# Reading a minibinder interface on an IS200-like transposase domain

This site asks a binder to cover aromatic and aliphatic side chains while accommodating the aspartates, arginines and exposed backbone among them. Burying a greasy surface usually pays, but stripping water from a polar neighbour carries a cost. The target is a Transposase IS200-like domain-containing protein, and the binder is a 63-residue minibinder. All structures and binding outcomes here are computed, not measured.

Target sequence: MSNYRRARVPGATYFFTVNLRDRRSDLLVREVDLLRATVRATKARHPFHIDAWVVLPEHMHCMWTLPPGDSDFALRWKVIKFAFSRRLPDDETRTAAQAARGERGIWQRRYWEHLIRDDLDYQRHFDYLHYNPVKHGHVARVVDWPYSSFHRAVATGIYRTDWCVEPAHERGAYGE

Starting binder sequence: MRELKIKLYRKISKAAQAFLGAGGKSQDGLQEFVREVFDSLPEDEKEKLAPYKQPFINSVEVN

Here is the predicted structure of the unmutated complex.
């Protein structure tokens, strides 16, 4: 009955697309240091591994691996979204009530989640995530986007610095 | 070869989560756990991936 793609599987890896309400915003890159700090604090309280992460001006993609026995990525997103929202400068367009509650003011309510099924699925999502800034036209080369785990993957040896390979066209259903 | 490295990275991600989920908090402990993952690979894979062993170990962070 339930689709295992939407099942909460403990210890699994997930791909996410999370969007701001204002799709013309640059808030995520403008406040990327706050975002990083928020995620670090959340990881300390609710452990998970960040396999990959790319931050675009108004959306982001993540790949997370959760601990054995834990499938609660929803709690982690709730904590991240709330903590980020409440620490933003007052010049963001939201009411005091929205600021006090956090996430309703700036985030789309729903996010895309995909359970990674196997090594090929992992590889496809890993490559899609890192190519994404070129896909969206922010840069001509993947290496030129600063807000990306690509640079760590280069240092690890997974990618060459000049890697810029458009993913094989499958569906384009990475939550965008 | 990139495919093999991404496969290893996935295996390391799961190992990192097992360490952290069991309450592990030290950077040295995490890196040692990851080293053990590499050392348990089939010999043909260890040979192909040997130049990347230390970079992969260096890539994991507790935070």
């Amino acid at each position: 009955m339930s689709n295992y793609r939407r099942a909460r599987v403990p210890g699994a890896t997930y791909f996410f697309t999370v969007n701001l309400r204002d799709r013309r915003s640059d808030l995520l890159v403008r406040e990327v240091d706050l975002l990083r700090a928020t995620v670090r604090a959340t990881k300390a309280r609710h452990p998970f591994h960040i396999d990959a992460w790319v931050v675009l001006p108004e959306h982001m993609h993540c790949m997370w691996t959760l601990p054995p026995g834990d499938s609660d990525f929803a709690l982690r997103w709730k904590v991240i979204k709330f903590a980020f929202s409440r620490r933003l400068p007052d010049d963001e367009t939201r009411t005091a009530a929205q600021a006090a509650r956090g996430e309703r003011g700036i985030w789309q309510r729903r996010y895309w989640e995909h359970l990674i099924r196997d090594d090929l699925d992992y590889q496809r999502h890993f490559d899609y995530l890192h190519y994404n800034p070129v896909k969206h036209g922010h840069v001509a080369r993947v290496v030129d986007w600063p807000y990306s785990s690509f640079h760590r993957a280069v240092a690890t040896g997974i990618y060459r610095t000049d890697w810029c390979v458009e993913p094989a066209h499958e569906r384009g259903a990475y939550g965008e | 070869m990139r495919e093999l490295k991404i496969k290893l990275y996935r295996k390391i991600s799961k190992a990192a989560q097992a360490f952290l989920g069991a309450g592990g908090k030290s950077q040295d402990g995490l890196q040692e756990f990851v080293r053990e993952v590499f050392d348990s690979l089939p010999e043909d894979e260890k040979e192909k991936l040997a130049p990347y062993k230390q970079p992969f170990i260096n890539s994991v962070e507790v935070n």

The binder meets the target mainly through helix 1, with further contacts from helix 3. Each design edits the running best, initially the starting binder.

## 1. Position 63

The variant with N to D at position 63 is predicted to be about as able to bind the target as the start. This terminal residue leaves target R40 and only grazes target K43, so the new charge finds no salt bridge. N63 stays.

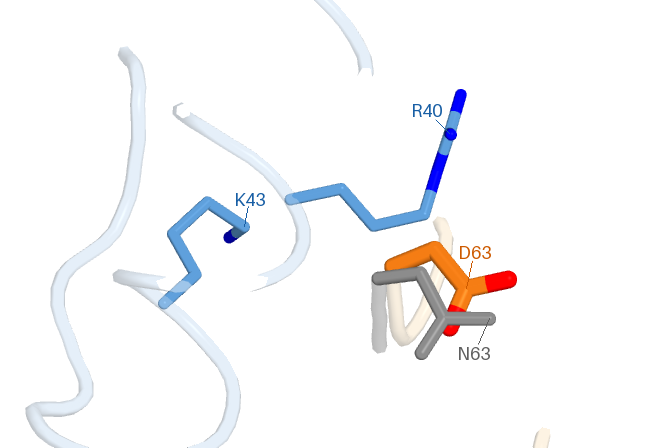
N to D at position 63 near target R40 and K43, with the old side chain gray, the new one orange and target residues blue. These views use one predicted model apiece and draw its polar contacts as dashes; a bond that most other predictions lack is treated as absent in the text.

## 2. Positions 6 and 56

With I to V at position 6 and F to R at position 56, the binder is modelled to perform far worse than the running best. Both original side chains meet target I158, and binder I6 also lies against target Y122, Q123 and F126. Disrupted hydrophobic packing is plausible, but the variant cannot be placed reliably enough to tell.

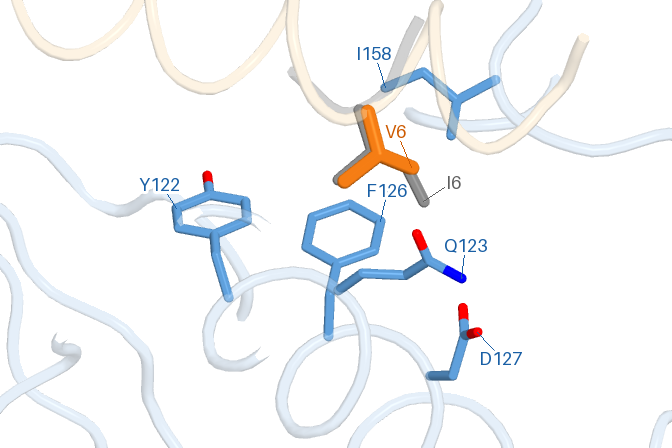
I to V at position 6, with target Y122, Q123, F126 and I158.

## 3. Positions 6 and 10

Introducing I to L at position 6 and R to E at position 10 severely compromises predicted affinity. Leucine loses target Y122, while glutamate replaces a salt bridge to target D119 with a close approach of like charges. Repulsion probably contributes, though this design cannot separate the edits.

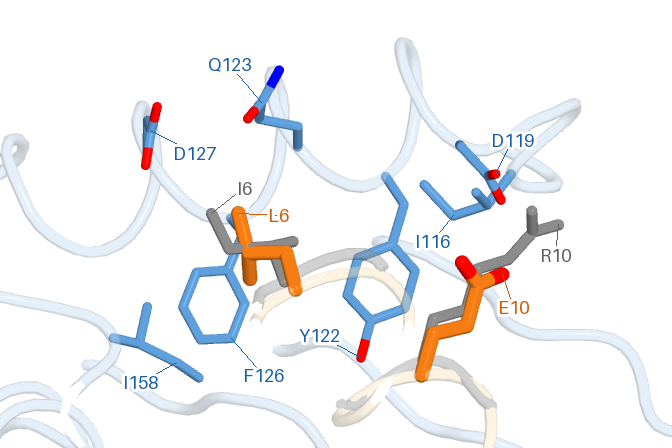
I to L at position 6 and R to E at position 10, with target D119, Y122 and F126.

## 4. Position 9

With Y to F at position 9, predicted recognition of the target is intact. The ring still rests against target D51, F126 and I158, but hydrogen bonds to target R152 and the D51 backbone disappear. The hydroxyl therefore looks dispensable. With nothing gained, Y9 stays.

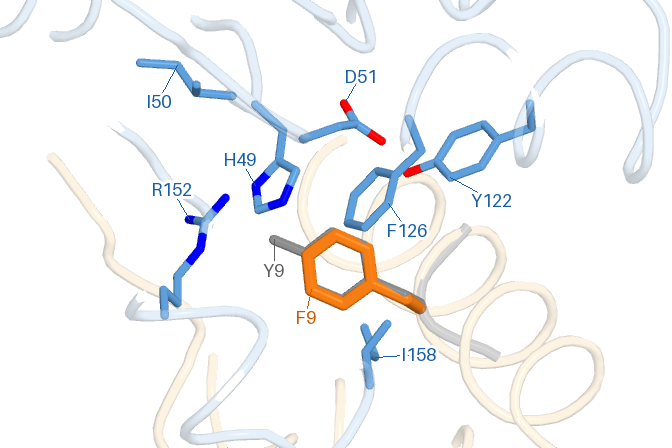
Y to F at position 9, with target D51, F126, R152 and I158.

## 5. Position 18

A to Q at position 18 is expected to leave binding about as strong. Either side chain merely brushes target P68, so the longer amide finds no partner and is not kept.

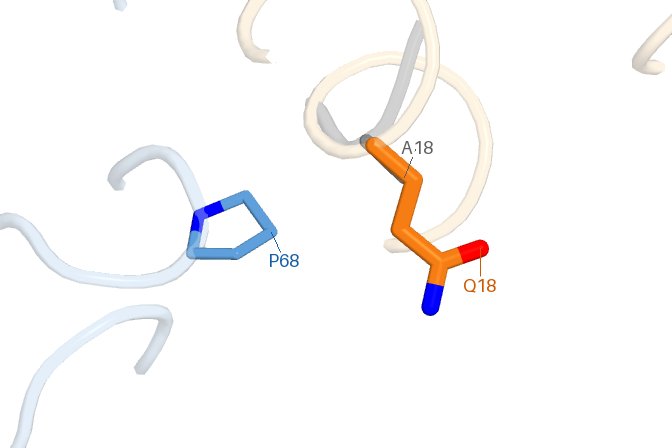
A to Q at position 18, beside target P68.

## 6. Positions 10 and 62

The form with R to L at position 10 and V to D at position 62 performs far worse than the running best in the prediction. Leucine keeps target Y122 but loses D118 and the D119 salt bridge, while binder D62 makes no lasting contact. Binder R2 and S13 also lose contacts, suggesting a wider disturbance that either edit could cause.

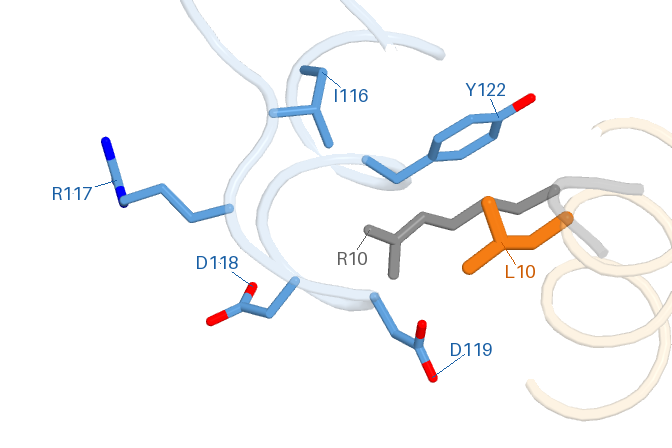
R to L at position 10, with target D118, D119 and Y122.

## 7. Positions 7 and 9

Together, K to Y at position 7 and Y to R at position 9 give a much lower computed affinity. Position 7 still meets target D119, but position 9 stops packing against target D51 and F126 and loses its hydrogen bond to R152. A charge amid hydrophobic residues is the likelier culprit, although neither edit is tested alone.

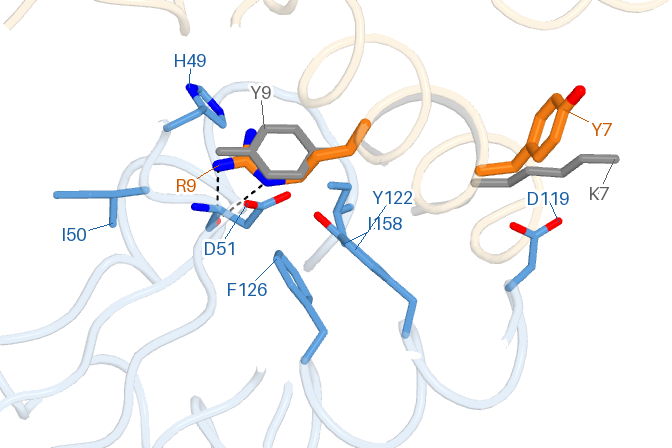
K to Y at position 7 and Y to R at position 9, with target D51, D119, F126 and I158.

## 8. Positions 5 and 56

With K to R at position 5 and F to Y at position 56, modelled recognition is far poorer. Arginine keeps the hydrogen bond to the target G157 backbone but no longer packs against G157 and I158. Tyrosine retains phenylalanine's partners, while binder R2 loses target Y159 and binder I6 loses target F126. Two conservative edits seem to loosen the fit.

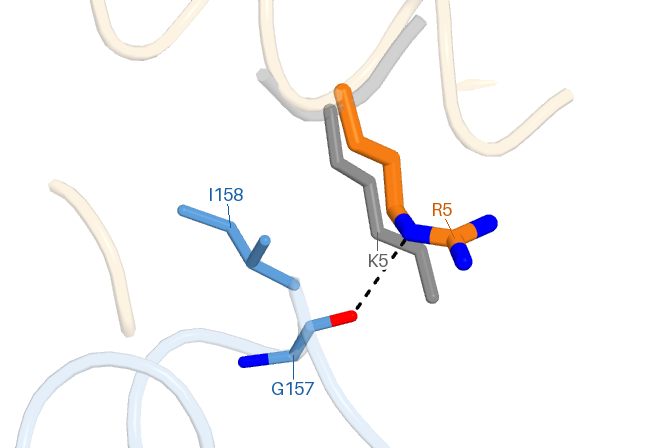
K to R at position 5, with target G157 and I158.

## 9. Positions 20 and 59

L to I at position 20 with S to M at position 59 is predicted to leave the binder about equally able to bind. Glancing contacts become firmer, isoleucine against target P47 and methionine against target T156. This extra packing apparently adds little, and neither edit is kept.

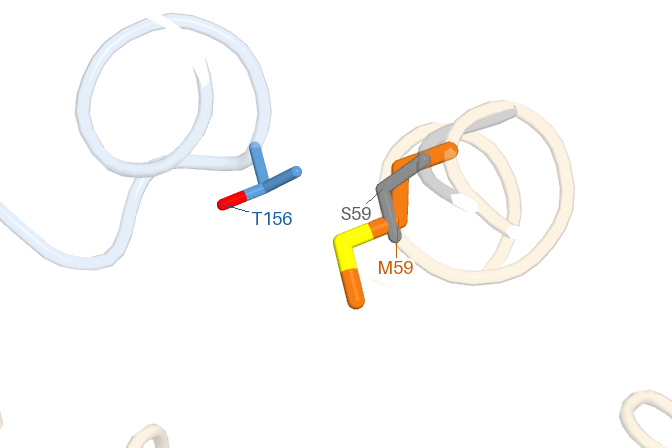
S to M at position 59, beside target T156.

## 10. Position 14

The form with K to R at position 14 is computed to perform on a par with the running best. Lysine skims target G11 and T65, whereas arginine settles against target P10 without finding a charged partner. K14 stays.

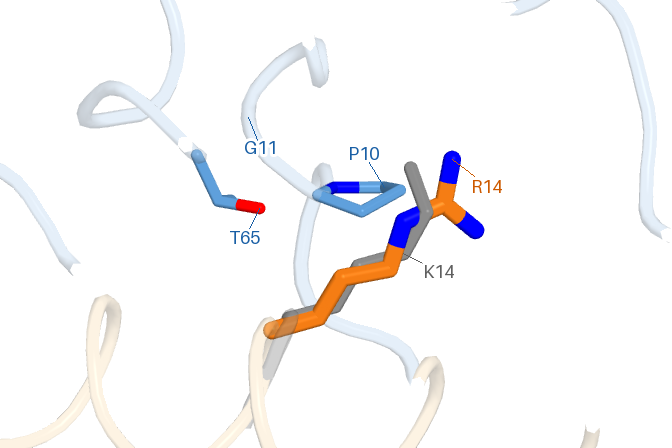
K to R at position 14, with target P10, G11 and T65.

## 11. Position 10

R to M at position 10 conserves predicted affinity. Methionine gives up the salt bridge but lies along target D119 and Y122, and binder K7 now pairs with D119. That neighbouring lysine may compensate for the missing charge. R10 stays.

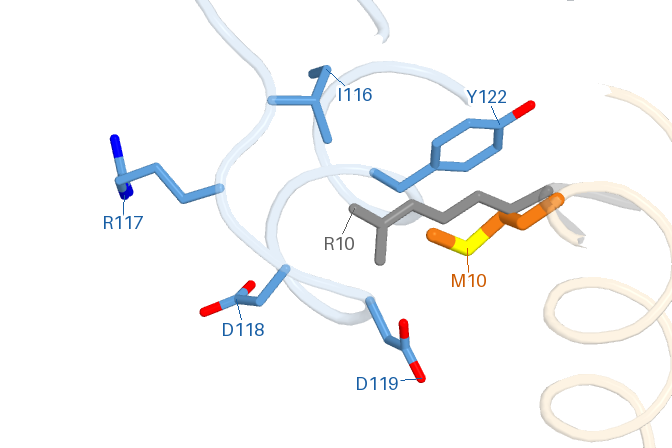
R to M at position 10, with target D118, D119 and Y122.

## 12. Position 55

With P to R at position 55, predicted recognition is better. Both residues contact target T156, and binder Y9 actually loses its hydrogen bond to the target D51 backbone, so the contacts do not explain the gain. Removing proline may steady helix 3. This design becomes the running best, carrying R55 forward.

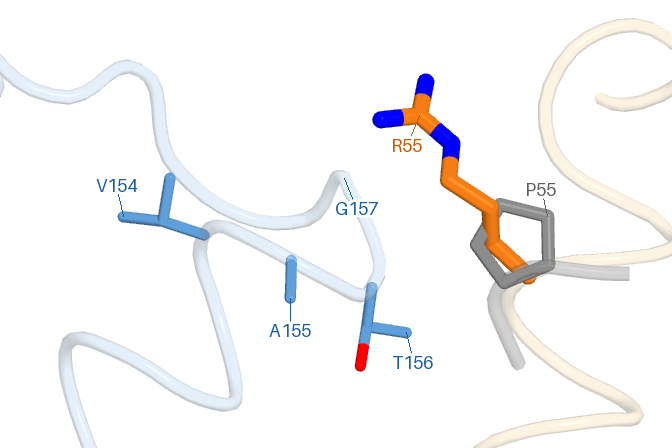
P to R at position 55, with target V154, A155 and T156.

## 13. Position 56

F to N at position 56 is expected to leave the binder less able to bind. Asparagine stays against target T156 and hydrogen-bonds to its backbone, but no longer reaches target I158. The polar bond apparently cannot replace the ring's hydrophobic bulk. F56 stays.

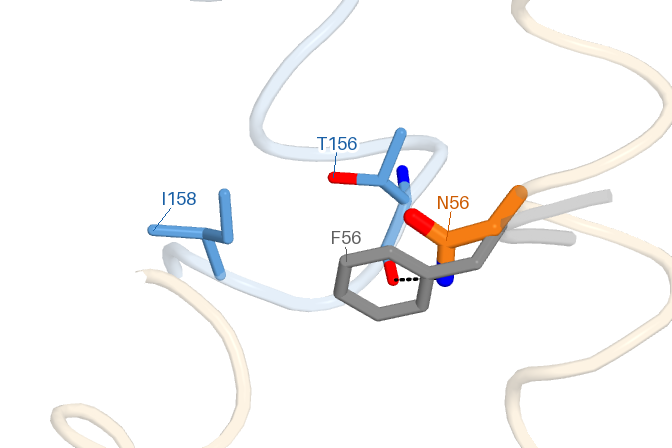
F to N at position 56, with target T156 and I158.

## 14. Positions 3 and 6

With E to Q at position 3 and I to L at position 6, modelled performance roughly matches the running best. Position 3 still meets target Q123, and leucine again loses target Y122. Its tolerance here points toward E10 as the main problem in design 3. Neither edit is kept.

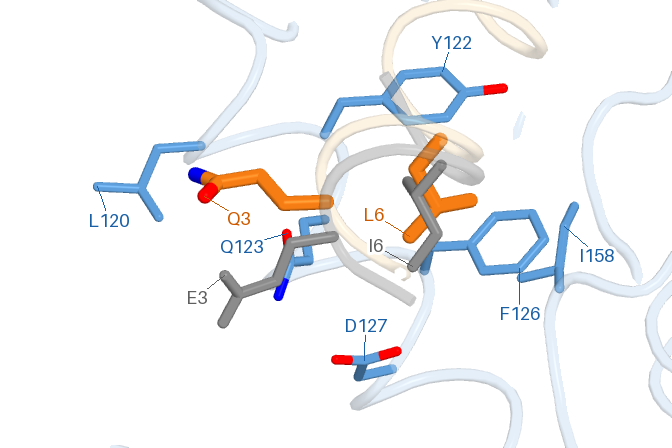
E to Q at position 3 and I to L at position 6, with target Y122, Q123, F126 and I158.

## 15. Position 10

Introduced alone, R to E at position 10 lowers predicted affinity. Contact with target Y122 survives, but a carboxylate now sits close to target D119. Since neutral methionine is tolerated, repulsion seems a better explanation than the missing salt bridge alone. R10 stays.

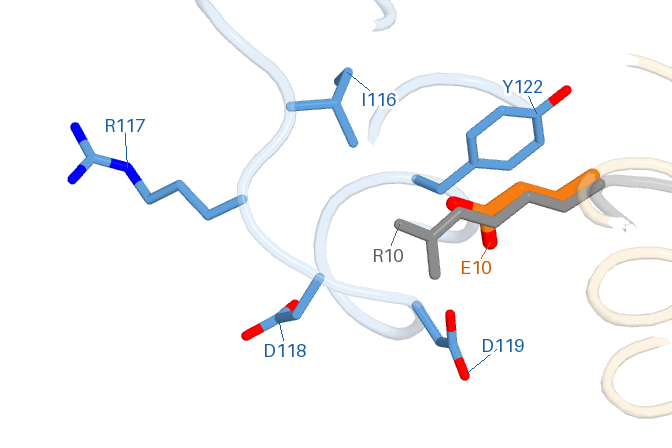
R to E at position 10, with target D118, D119 and Y122.

## 16. Positions 3 and 14

With E to P at position 3 and K to M at position 14, computed recognition is essentially unchanged. Proline keeps target Q123, and is probably tolerated because a helix's first turn needs no backbone donor there. Methionine exchanges faint contacts for packing against target P10. Neither edit is kept.

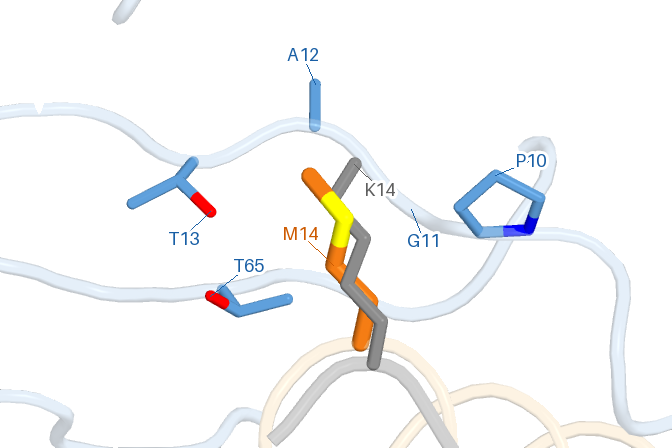
K to M at position 14, with target P10, G11 and T65.

## 17. Positions 9 and 17

Y to W at position 9 with Q to A at position 17 is predicted to leave the binder better able to bind. The indole keeps target F126 and I158, adds packing against Y122, R152 and T156, and hydrogen-bonds to the D51 backbone. Alanine keeps target T65 but gives up F48, H49 and L66, while binder A16 and A18 settle against target H49 and P68. A broader ring, a closer-seated helix or both could be responsible. Both edits enter the running best.

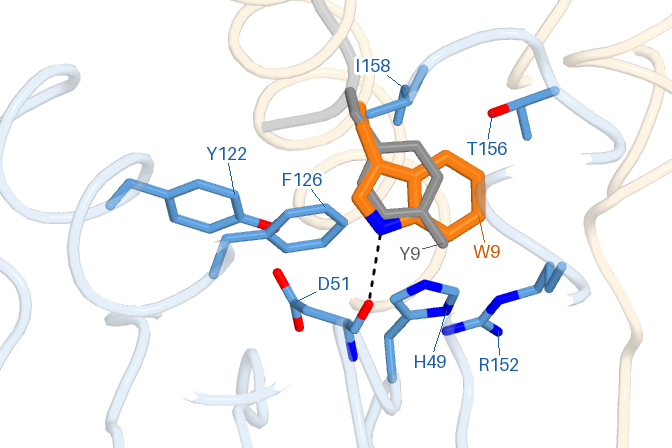
Y to W at position 9, with target D51, Y122, F126, R152, T156 and I158.

## 18. Position 13

The form with S to L at position 13 is modelled to perform worse than the running best. Leucine touches target H49 and D51 but cannot make serine's hydrogen bonds to them. Binder W9 also loses its bond to the target D51 backbone, suggesting that the added bulk shifts the helix. S13 stays.

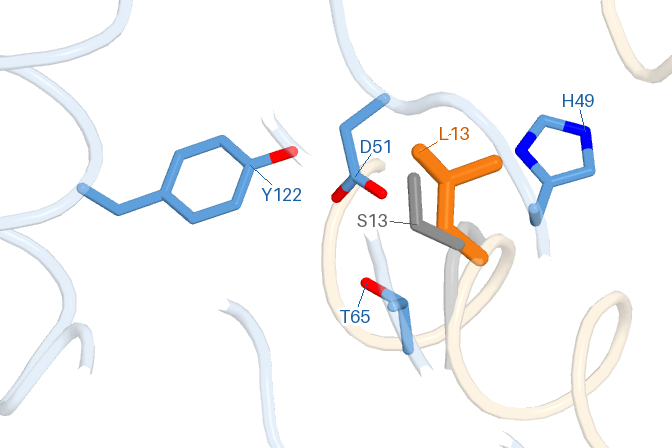
S to L at position 13, with target H49, D51 and T65.

## What this target wants

The overall best is design 17, which carries W9, A17 and R55. It is predicted to bind far better than the start, and its interface is modelled with confidence.

Final binder sequence: MRELKIKLWRKISKAAAAFLGAGGKSQDGLQEFVREVFDSLPEDEKEKLAPYKQRFINSVEVN

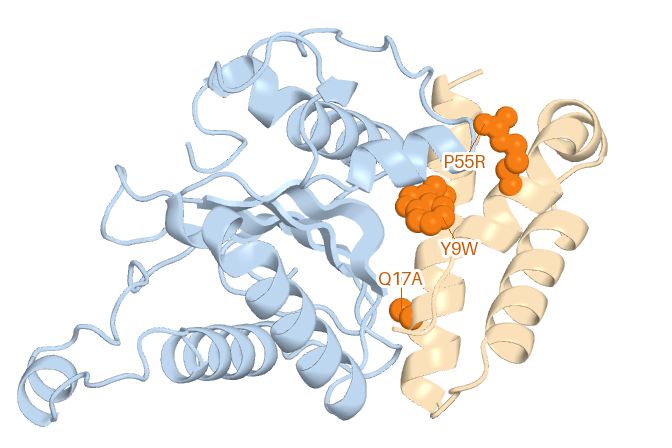
The final complex, with the target pale blue, the binder pale orange and side chains that differ from the start as orange spheres.

The predictions favor a hydrophobic centre over target Y122, F126, T156 and I158. On the binder, that means isoleucine or leucine at position 6, phenylalanine at 56 and an aromatic ring at 9, best as tryptophan accompanied by alanine at 17.

Around that centre, they favor a small hydrogen-bonding serine at 13 for target H49 and D51, and arginine or methionine at 10 beside target D119. Arginine is preferred to proline at 55, where it bonds to the backbone of target V154 and A155 in the final model. Binder R2 pairs with target D127 and binder K5 bonds to target G157, though neither is tested alone.

Binder positions 3, 14, 18, 20, 59 and 63 accept the edits tried without predicted benefit. The predictions argue against an acid at 10, a bulky leucine at 13 and a small polar residue at 56. With less certainty, because the edits come in pairs, they also disfavor valine at 6, leucine at 10, aspartate at 62, tyrosine at 7 or 56, and arginine at 5, 9 or 56.